Mutations in a minibinder against phosphoribosyl-ATP pyrophosphatase

The binder covers a mostly helical surface of phosphoribosyl-ATP pyrophosphatase from Chloroflexales, where aliphatic and aromatic side chains lie among charged ones. The binder has 88 residues and three helices. All structures and effects on binding are computed from modelled complexes, and none is measured.

Target sequence: MHQRNQQRVQSNVADQDQQAPPSYTAKLLAGGVDRIAKKVGEEAAEVIIAAKNRNSDELVYEVADLIYHTLVLLEDQQIALESVWKELERRASHTP

Starting binder sequence: MSSSSSSSSSSFKKELGELLALLISMEAVIRAISRRGEVTEEDIERAVETAKRIHSKYKKLLSGISDEELERAVRENIKEIAKILLEN

Here is the predicted structure of the unmutated complex.
Amino acid sequence: MHQRNQQRVQSNVADQDQQAPPSYTAKLLAGGVDRIAKKVGEEAAEVIIAAKNRNSDELVYEVADLIYHTLVLLEDQQIALESVWKELERRASHTP
Amino acid sequence: MSSSSSSSSSSFKKELGELLALLISMEAVIRAISRRGEVTEEDIERAVETAKRIHSKYKKLLSGISDEELERAVRENIKEIAKILLEN
Repeated sequence: MHQRNQQRVQSNVADQDQQAPPSYTAKLLAGGVDRIAKKVGEEAAEVIIAAKNRNSDELVYEVADLIYHTLVLLEDQQIALESVWKELERRASHTP
Repeated sequence: MSSSSSSSSSSFKKELGELLALLISMEAVIRAISRRGEVTEEDIERAVETAKRIHSKYKKLLSGISDEELERAVRENIKEIAKILLEN
């Protein structure tokens, strides 16, 4: 029986391309939904902490970080930002 | 006189339009990284097209920014965001 996944254990360093190290965003996307969702939860907690500290600059920083990681999550799930916008527009136009 | 019946735009609607530009630009860079690990001019043009389509489709919510302002913001934001996210 061939095992395609396990046939990749051959460590051939001559096979390495000249690639720059992956960016933080690239590493995050490679980590998948569990890693990305964990970051979303962590940044949400940091927003709460910044708010309780009454530090406007820290709060702005953590809200920006939460937004960023939420967008990474949407990309991982292949959900267009427009879908979120559509939901906001639905609520503004149809909610009694 | 296009469809802008001089709606009483507020600073809120203008800020919402600028937020849209920022969010679309972030999505575009993140998507380009996900697909190819780099941002190209084609990615920028697709993001501008997406922004204009959303702007046209949701005019009530987005009347505080013009197409030209939105396009300029998206192009500028993508350049800055790409520097941040690719050069970590």

Initially, the binder's first helix lies across target Thr25, Tyr68, Leu71, Val72 and Glu75, while its second helix and the following loop meet target Glu82, Trp85, Lys86 and Glu89. Each round mutates the parent sequence, meaning the best binder so far, and is compared with it.

In round 1, mutating leucine 23 to valine, isoleucine 54 to lysine and tyrosine 58 to isoleucine makes for a worse predicted binder. In the parent, Leu23 only grazes the target, but Ile54 in the second helix and Tyr58 in the loop both rest on target Trp85. Changing both may weaken the cover over that ring, although the variant cannot be placed reliably.

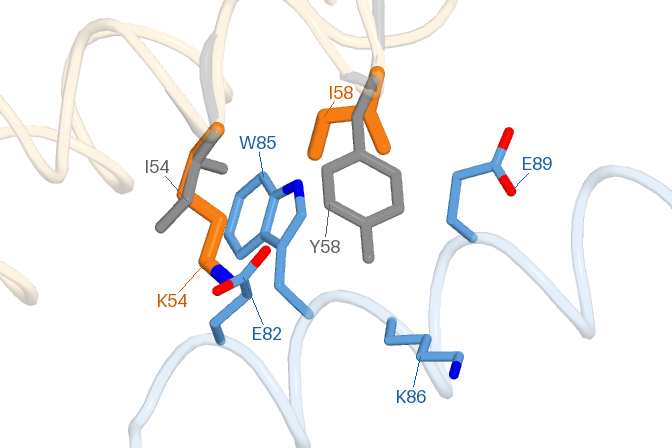
Tyrosine 58 to isoleucine and isoleucine 54 to lysine, overlaid on the parent pose near target Glu82, Trp85, Lys86 and Glu89, with old side chains gray, new ones orange and target residues blue. Dashes in these pictures mark polar contacts in a single prediction; the description keeps to bonds found in a majority of the models.

In round 2, the predicted effect on binding of serine 34 to leucine, tyrosine 58 to leucine and leucine 86 to arginine is negative. The parent's Ser34 touches target Glu75, its Tyr58 spans target Trp85, Lys86 and Glu89, and its Leu86 brushes target Ser23. Leucine may suit the charged neighbours poorly, but with no dependable model the cause stays open.

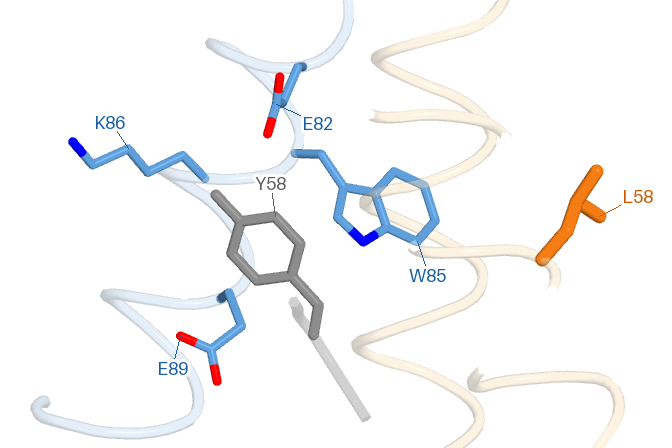
Tyrosine 58 to leucine, overlaid on the parent pose near target Trp85, Lys86 and Glu89.

In round 3, predicted affinity after serine 34 to alanine is essentially unchanged. Alanine removes a first-helix hydroxyl beside target Glu75, suggesting that this group contributes little. The variant's placement is uncertain, and the parent is kept.

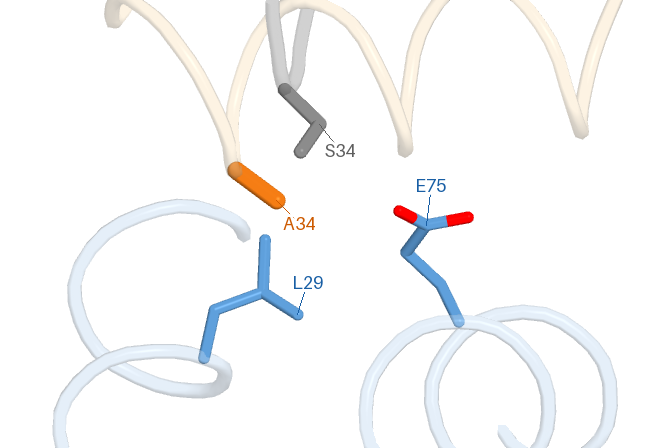
Serine 34 to alanine, with target Leu29 and Glu75.

In round 4, the variant combining arginine 31 to serine, serine 34 to leucine and tyrosine 58 to arginine loses to the parent on predicted affinity. Serine cannot reproduce the salt bridge from binder Arg31 to target Glu75, and arginine at 58 replaces a ring with a positive charge near target Lys86. Either could matter, as could Leu34, but no trustworthy pose emerges.

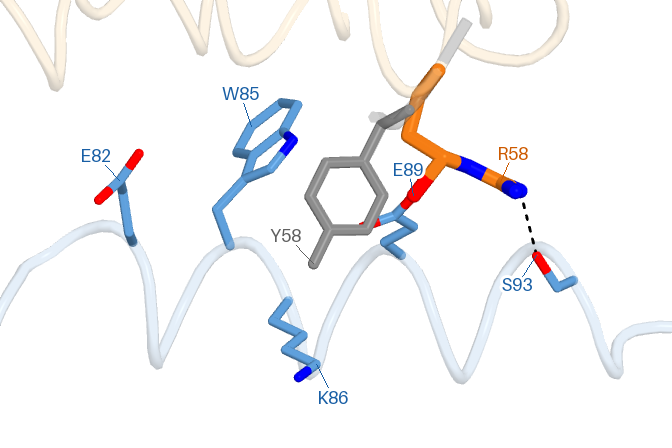
Tyrosine 58 to arginine, with target Glu82, Trp85, Lys86 and Glu89.

In round 5, isoleucine 24 to valine with isoleucine 33 to glutamine yields a binder expected to be weaker. Both lie in the first helix, where Ile24 just reaches target Leu81 and Ile33 rests on target Thr25 and Ala26. Shortening one and making the other polar plausibly costs hydrophobic contact, though the new arrangement is unresolved.

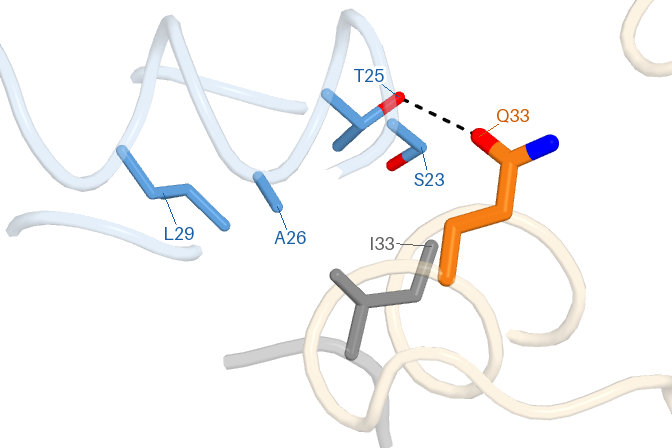
Isoleucine 33 to glutamine, with target Thr25, Ala26 and Leu29.

In round 6, the modelled effect of isoleucine 24 to leucine is positive. The marginal contact with target Leu81 becomes proper packing, and binder Ser34 gains a contact with target Leu29. Leucine branches farther from the backbone than isoleucine, which probably helps it reach its nonpolar partner. This variant becomes the parent.

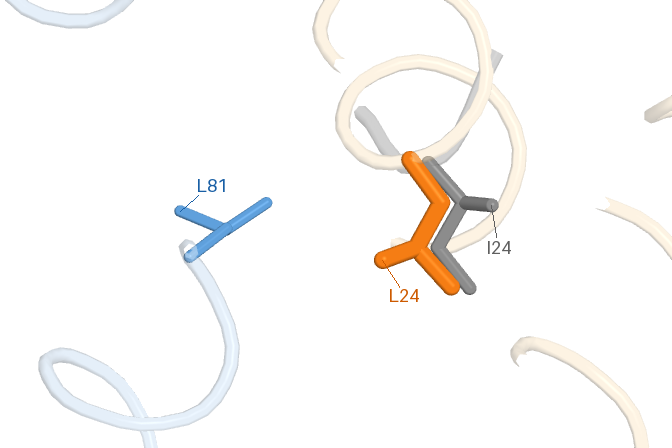
Isoleucine 24 to leucine beside target Leu81, with the old binder overlaid on the new pose.

In round 7, predicted affinity after arginine 31 to lysine, isoleucine 54 to arginine and tyrosine 58 to leucine is sharply reduced. In the parent, these residues respectively meet target Glu75, target Glu82, and target Trp85 and Glu89. Lys31 and Arg54 could in principle pair with the glutamates, yet no convincing complex forms, so matching charges alone appears insufficient.

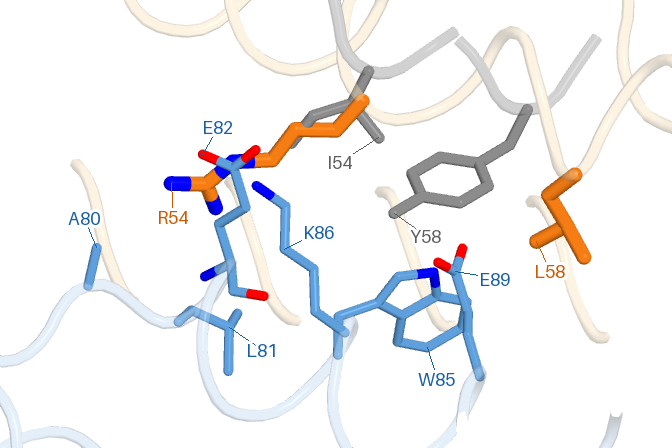
Tyrosine 58 to leucine and isoleucine 54 to arginine, with target Glu82, Trp85, Lys86 and Glu89.

In round 8, the lysine 57 to serine variant falls behind the parent in predicted affinity. Binder Lys57, in the second helix, salt-bridges to target Glu82 in the starting design but in this parent sits close to the like charge of target Lys86. Serine removes that apparent repulsion and makes no lasting contact. The contacts do not explain the loss.

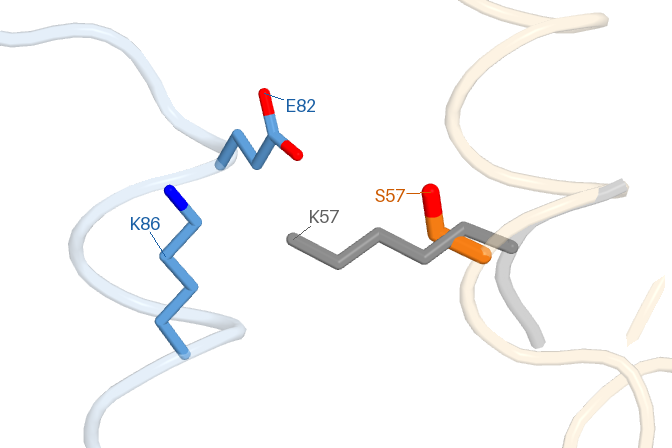
Lysine 57 to serine, with target Glu82 and Lys86.

In round 9, serine 2 to asparagine, tyrosine 58 to serine and asparagine 88 to glutamine together make for a better predicted binder. Where Tyr58 lay against target Trp85 and Glu89, Ser58 hydrogen-bonds to both and still touches the tryptophan. The binder shifts, and its Ile54 regains contact with target Trp85. Near the chain ends, Asn2 makes no stable contact and Gln88 grazes target Tyr24. A small hydroxyl side chain at 58 is a plausible cause, but it is not tested alone. All three mutations are carried forward.

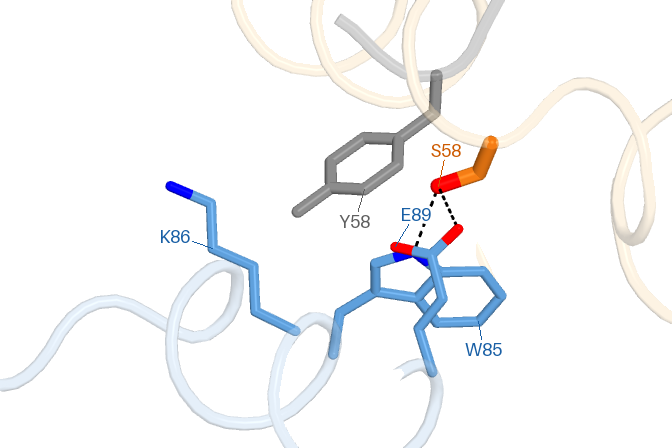
Tyrosine 58 to serine, with target Trp85, Lys86 and Glu89.

In round 10, the computed effect of lysine 57 to alanine is strongly negative. Binder Lys57 now only brushes target Glu89, and the variant has no reliable pose. So slight a contact does not account for so large a drop.

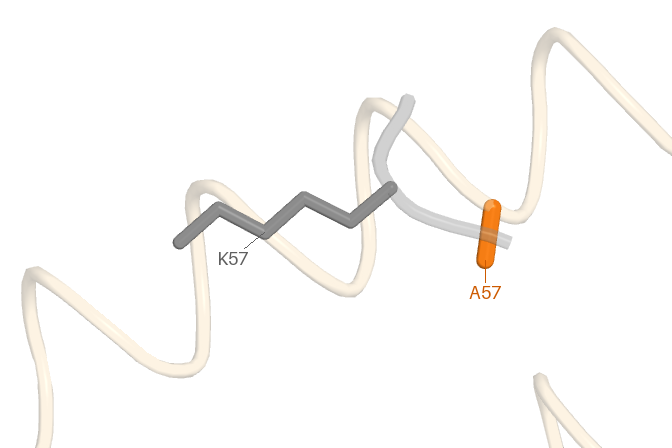
Lysine 57 to alanine, overlaid on the parent pose, with no target residue near enough to draw.

In round 11, expected affinity after isoleucine 44 to arginine is greatly reduced. Ile44, in the binder's second helix, has no persistent target contact, and the variant cannot be positioned with confidence. A charge here may disturb the packing of the binder's own helices.

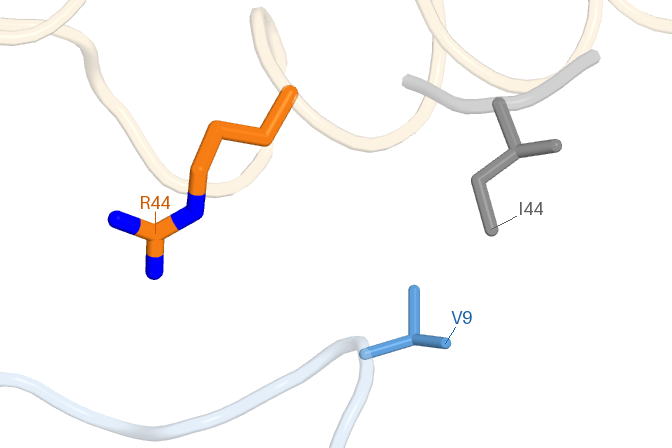
Isoleucine 44 to arginine, overlaid on the parent pose near target Val9.

In round 12, the variant with glutamate 27 to lysine, isoleucine 78 to valine and glutamate 87 to alanine roughly ties with the parent on predicted affinity. Binder Glu27 touches target Leu81 and hydrogen-bonds to its backbone. Lys27 instead lies along target Leu71 and Leu74, salt-bridges to Glu75 and bonds to the Ile79 backbone. The two third-helix positions stay out of contact. As the pose shifts, binder Arg31 loses its bridge to target Glu75, and binder Leu85 its backbone bond to target Ser23. Gains and losses seem to cancel, and the parent stays.

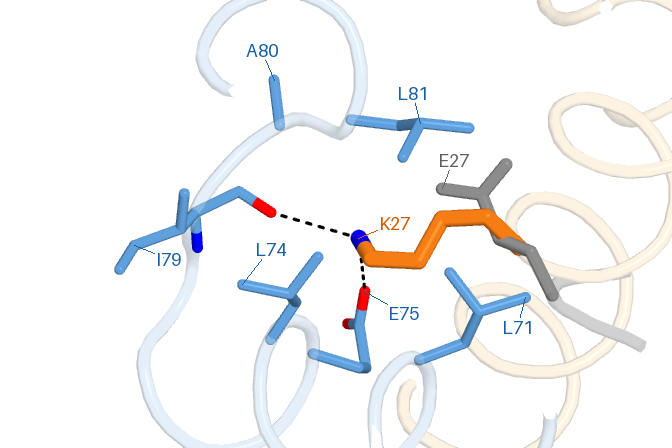
Glutamate 27 to lysine, with target Leu71, Leu74, Glu75, Ile79 and Leu81.

In round 13, lysine 57 to serine gives a stronger predicted binder. The pose shifts, although serine, like lysine, only skims target Glu89, so the contacts offer no clear explanation. The same mutation was unfavourable in round 8, suggesting that its value depends on the round 9 changes, perhaps the neighbouring Ser58. Ser57 is retained.

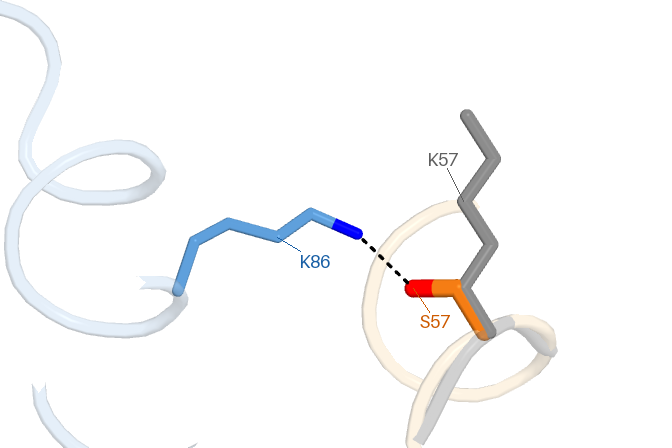
Lysine 57 to serine beside target Lys86, with the old binder overlaid on the new pose.

In round 14, the predicted effect of arginine 31 to glutamate with leucine 85 to tryptophan is negative. The salt bridge to target Glu75 gives way to two neighbouring negative charges. In the third helix, the binder's new Trp85 still contacts target Tyr68 but lacks the backbone bond to target Ser23, and binder Ile30 loses touch with that tyrosine. Repulsion and added bulk may both contribute.

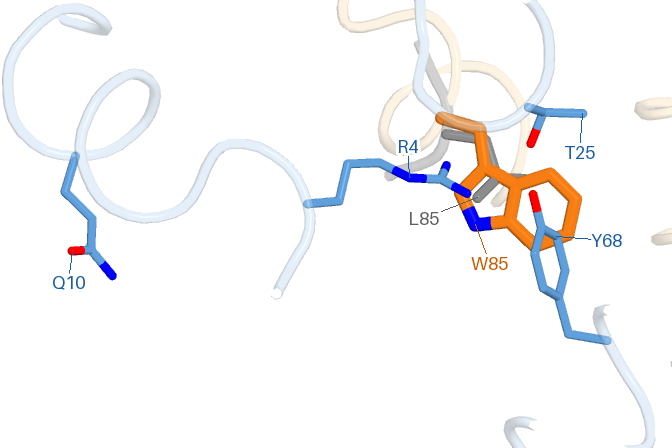
Binder leucine 85 to tryptophan, with target Thr25 and Tyr68.

In round 15, modelled affinity after leucine 62 to phenylalanine is much reduced. Either side chain at this loop position lies against target Trp85, but with phenylalanine, binder Leu16 loses its own contact with the tryptophan. The larger, stiffer ring probably disrupts a closely fitted hydrophobic cluster.

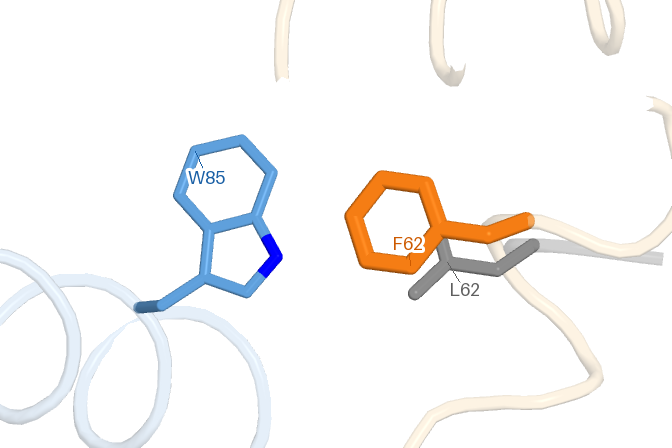
Leucine 62 to phenylalanine, with target Trp85.

In round 16, the variant pairing leucine 19 to phenylalanine with isoleucine 81 to valine beats the parent on predicted affinity. In the first helix, Phe19 just reaches target Ile67, where leucine had no steady contact, while binder position 81 remains out of contact. Binder Arg31 loses its salt bridge to target Glu75. These changes hardly explain the gain, which might arise from packing within the binder. Both mutations pass into the parent.

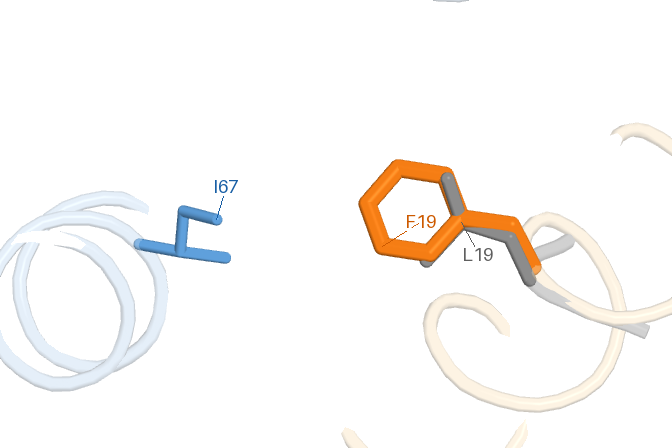
Leucine 19 to phenylalanine, with target Ile67.

In round 17, isoleucine 30 to leucine, arginine 31 to alanine and glutamine 88 to histidine make for a far worse predicted binder. The parent's Ile30 nestles among target Thr25, Tyr68, Leu71, Val72 and Glu75, its Arg31 leans on Glu75, and its Gln88 forms a backbone-to-backbone hydrogen bond with target Tyr24. Reshaping so enclosed a residue as Ile30 could be costly, but the pose is uncertain and the mutations cannot be separated.

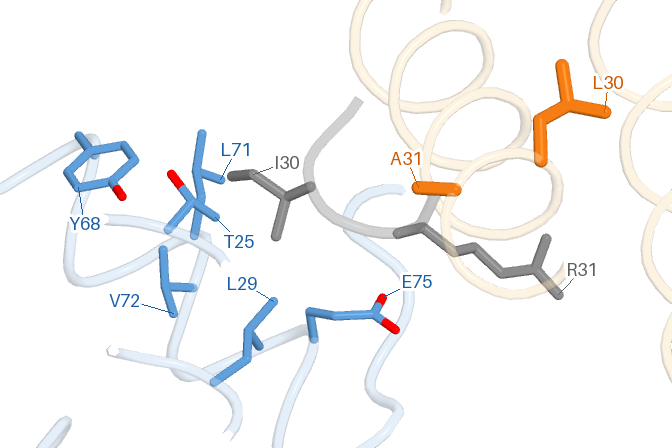
Isoleucine 30 to leucine and arginine 31 to alanine, overlaid on the parent pose near target Thr25, Tyr68, Leu71, Val72 and Glu75.

In round 18, the computed effect of arginine 46 to lysine is about neutral. The exchange preserves a positive charge in the second helix, and neither residue engages the target. The parent is kept.

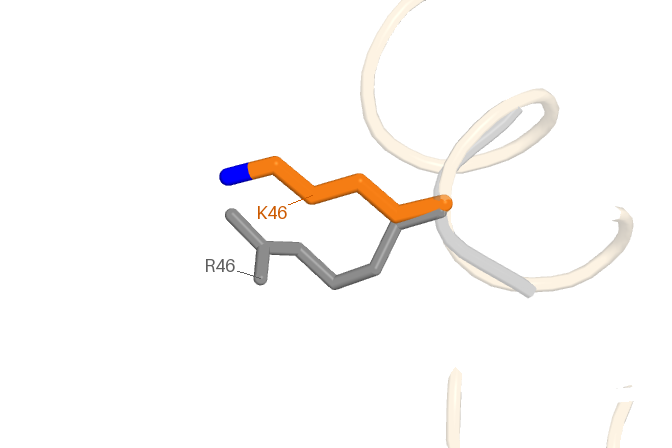
Arginine 46 to lysine, with no target residue near enough to draw.

The best design is therefore the round 16 variant, which is predicted to bind far better than the start and has a confidently modelled interface. It carries Asn2, Phe19, Leu24, Ser57, Ser58, Val81 and Gln88. In its model, binder Ser57 hydrogen-bonds to target Lys86, and binder Arg53 salt-bridges to target Glu82.

Final binder sequence: MNSSSSSSSSSFKKELGEFLALLLSMEAVIRAISRRGEVTEEDIERAVETAKRIHSSSKKLLSGISDEELERAVRENIKEVAKILLEQ

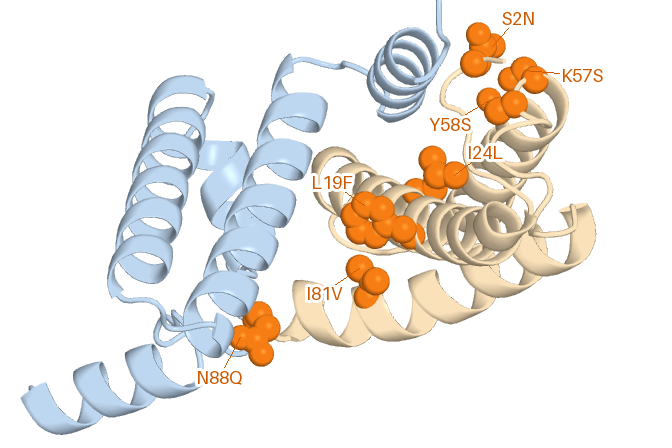
The whole final complex, with the target pale blue, the binder pale orange and side chains that differ from the start as orange spheres.

The predictions favour aliphatic cover over two patches of this target. Target Trp85 is surrounded by binder Leu16, Leu20, Ile54, Leu61 and Leu62. The patch around target Thr25, Tyr68 and Leu71 takes binder Met26, Ile30, Ile33 and Leu85. Target Leu81 is better served by leucine than by isoleucine at binder position 24. Beside target Lys86 and Glu89, the models favour small hydrogen-bonding side chains at binder positions 57 and 58, with serine at 57 helping only in the background containing Ser58. Binder Arg31 remains against target Glu75, though its salt bridge appears dispensable.

On the same predictions, the clearest changes to avoid are phenylalanine at binder position 62, alanine at 57 and arginine at 44. Positive charge at 54, negative charge at 31, tryptophan at 85, glutamine at 33 and leucine at 30 also warrant caution, although each is seen only alongside other mutations.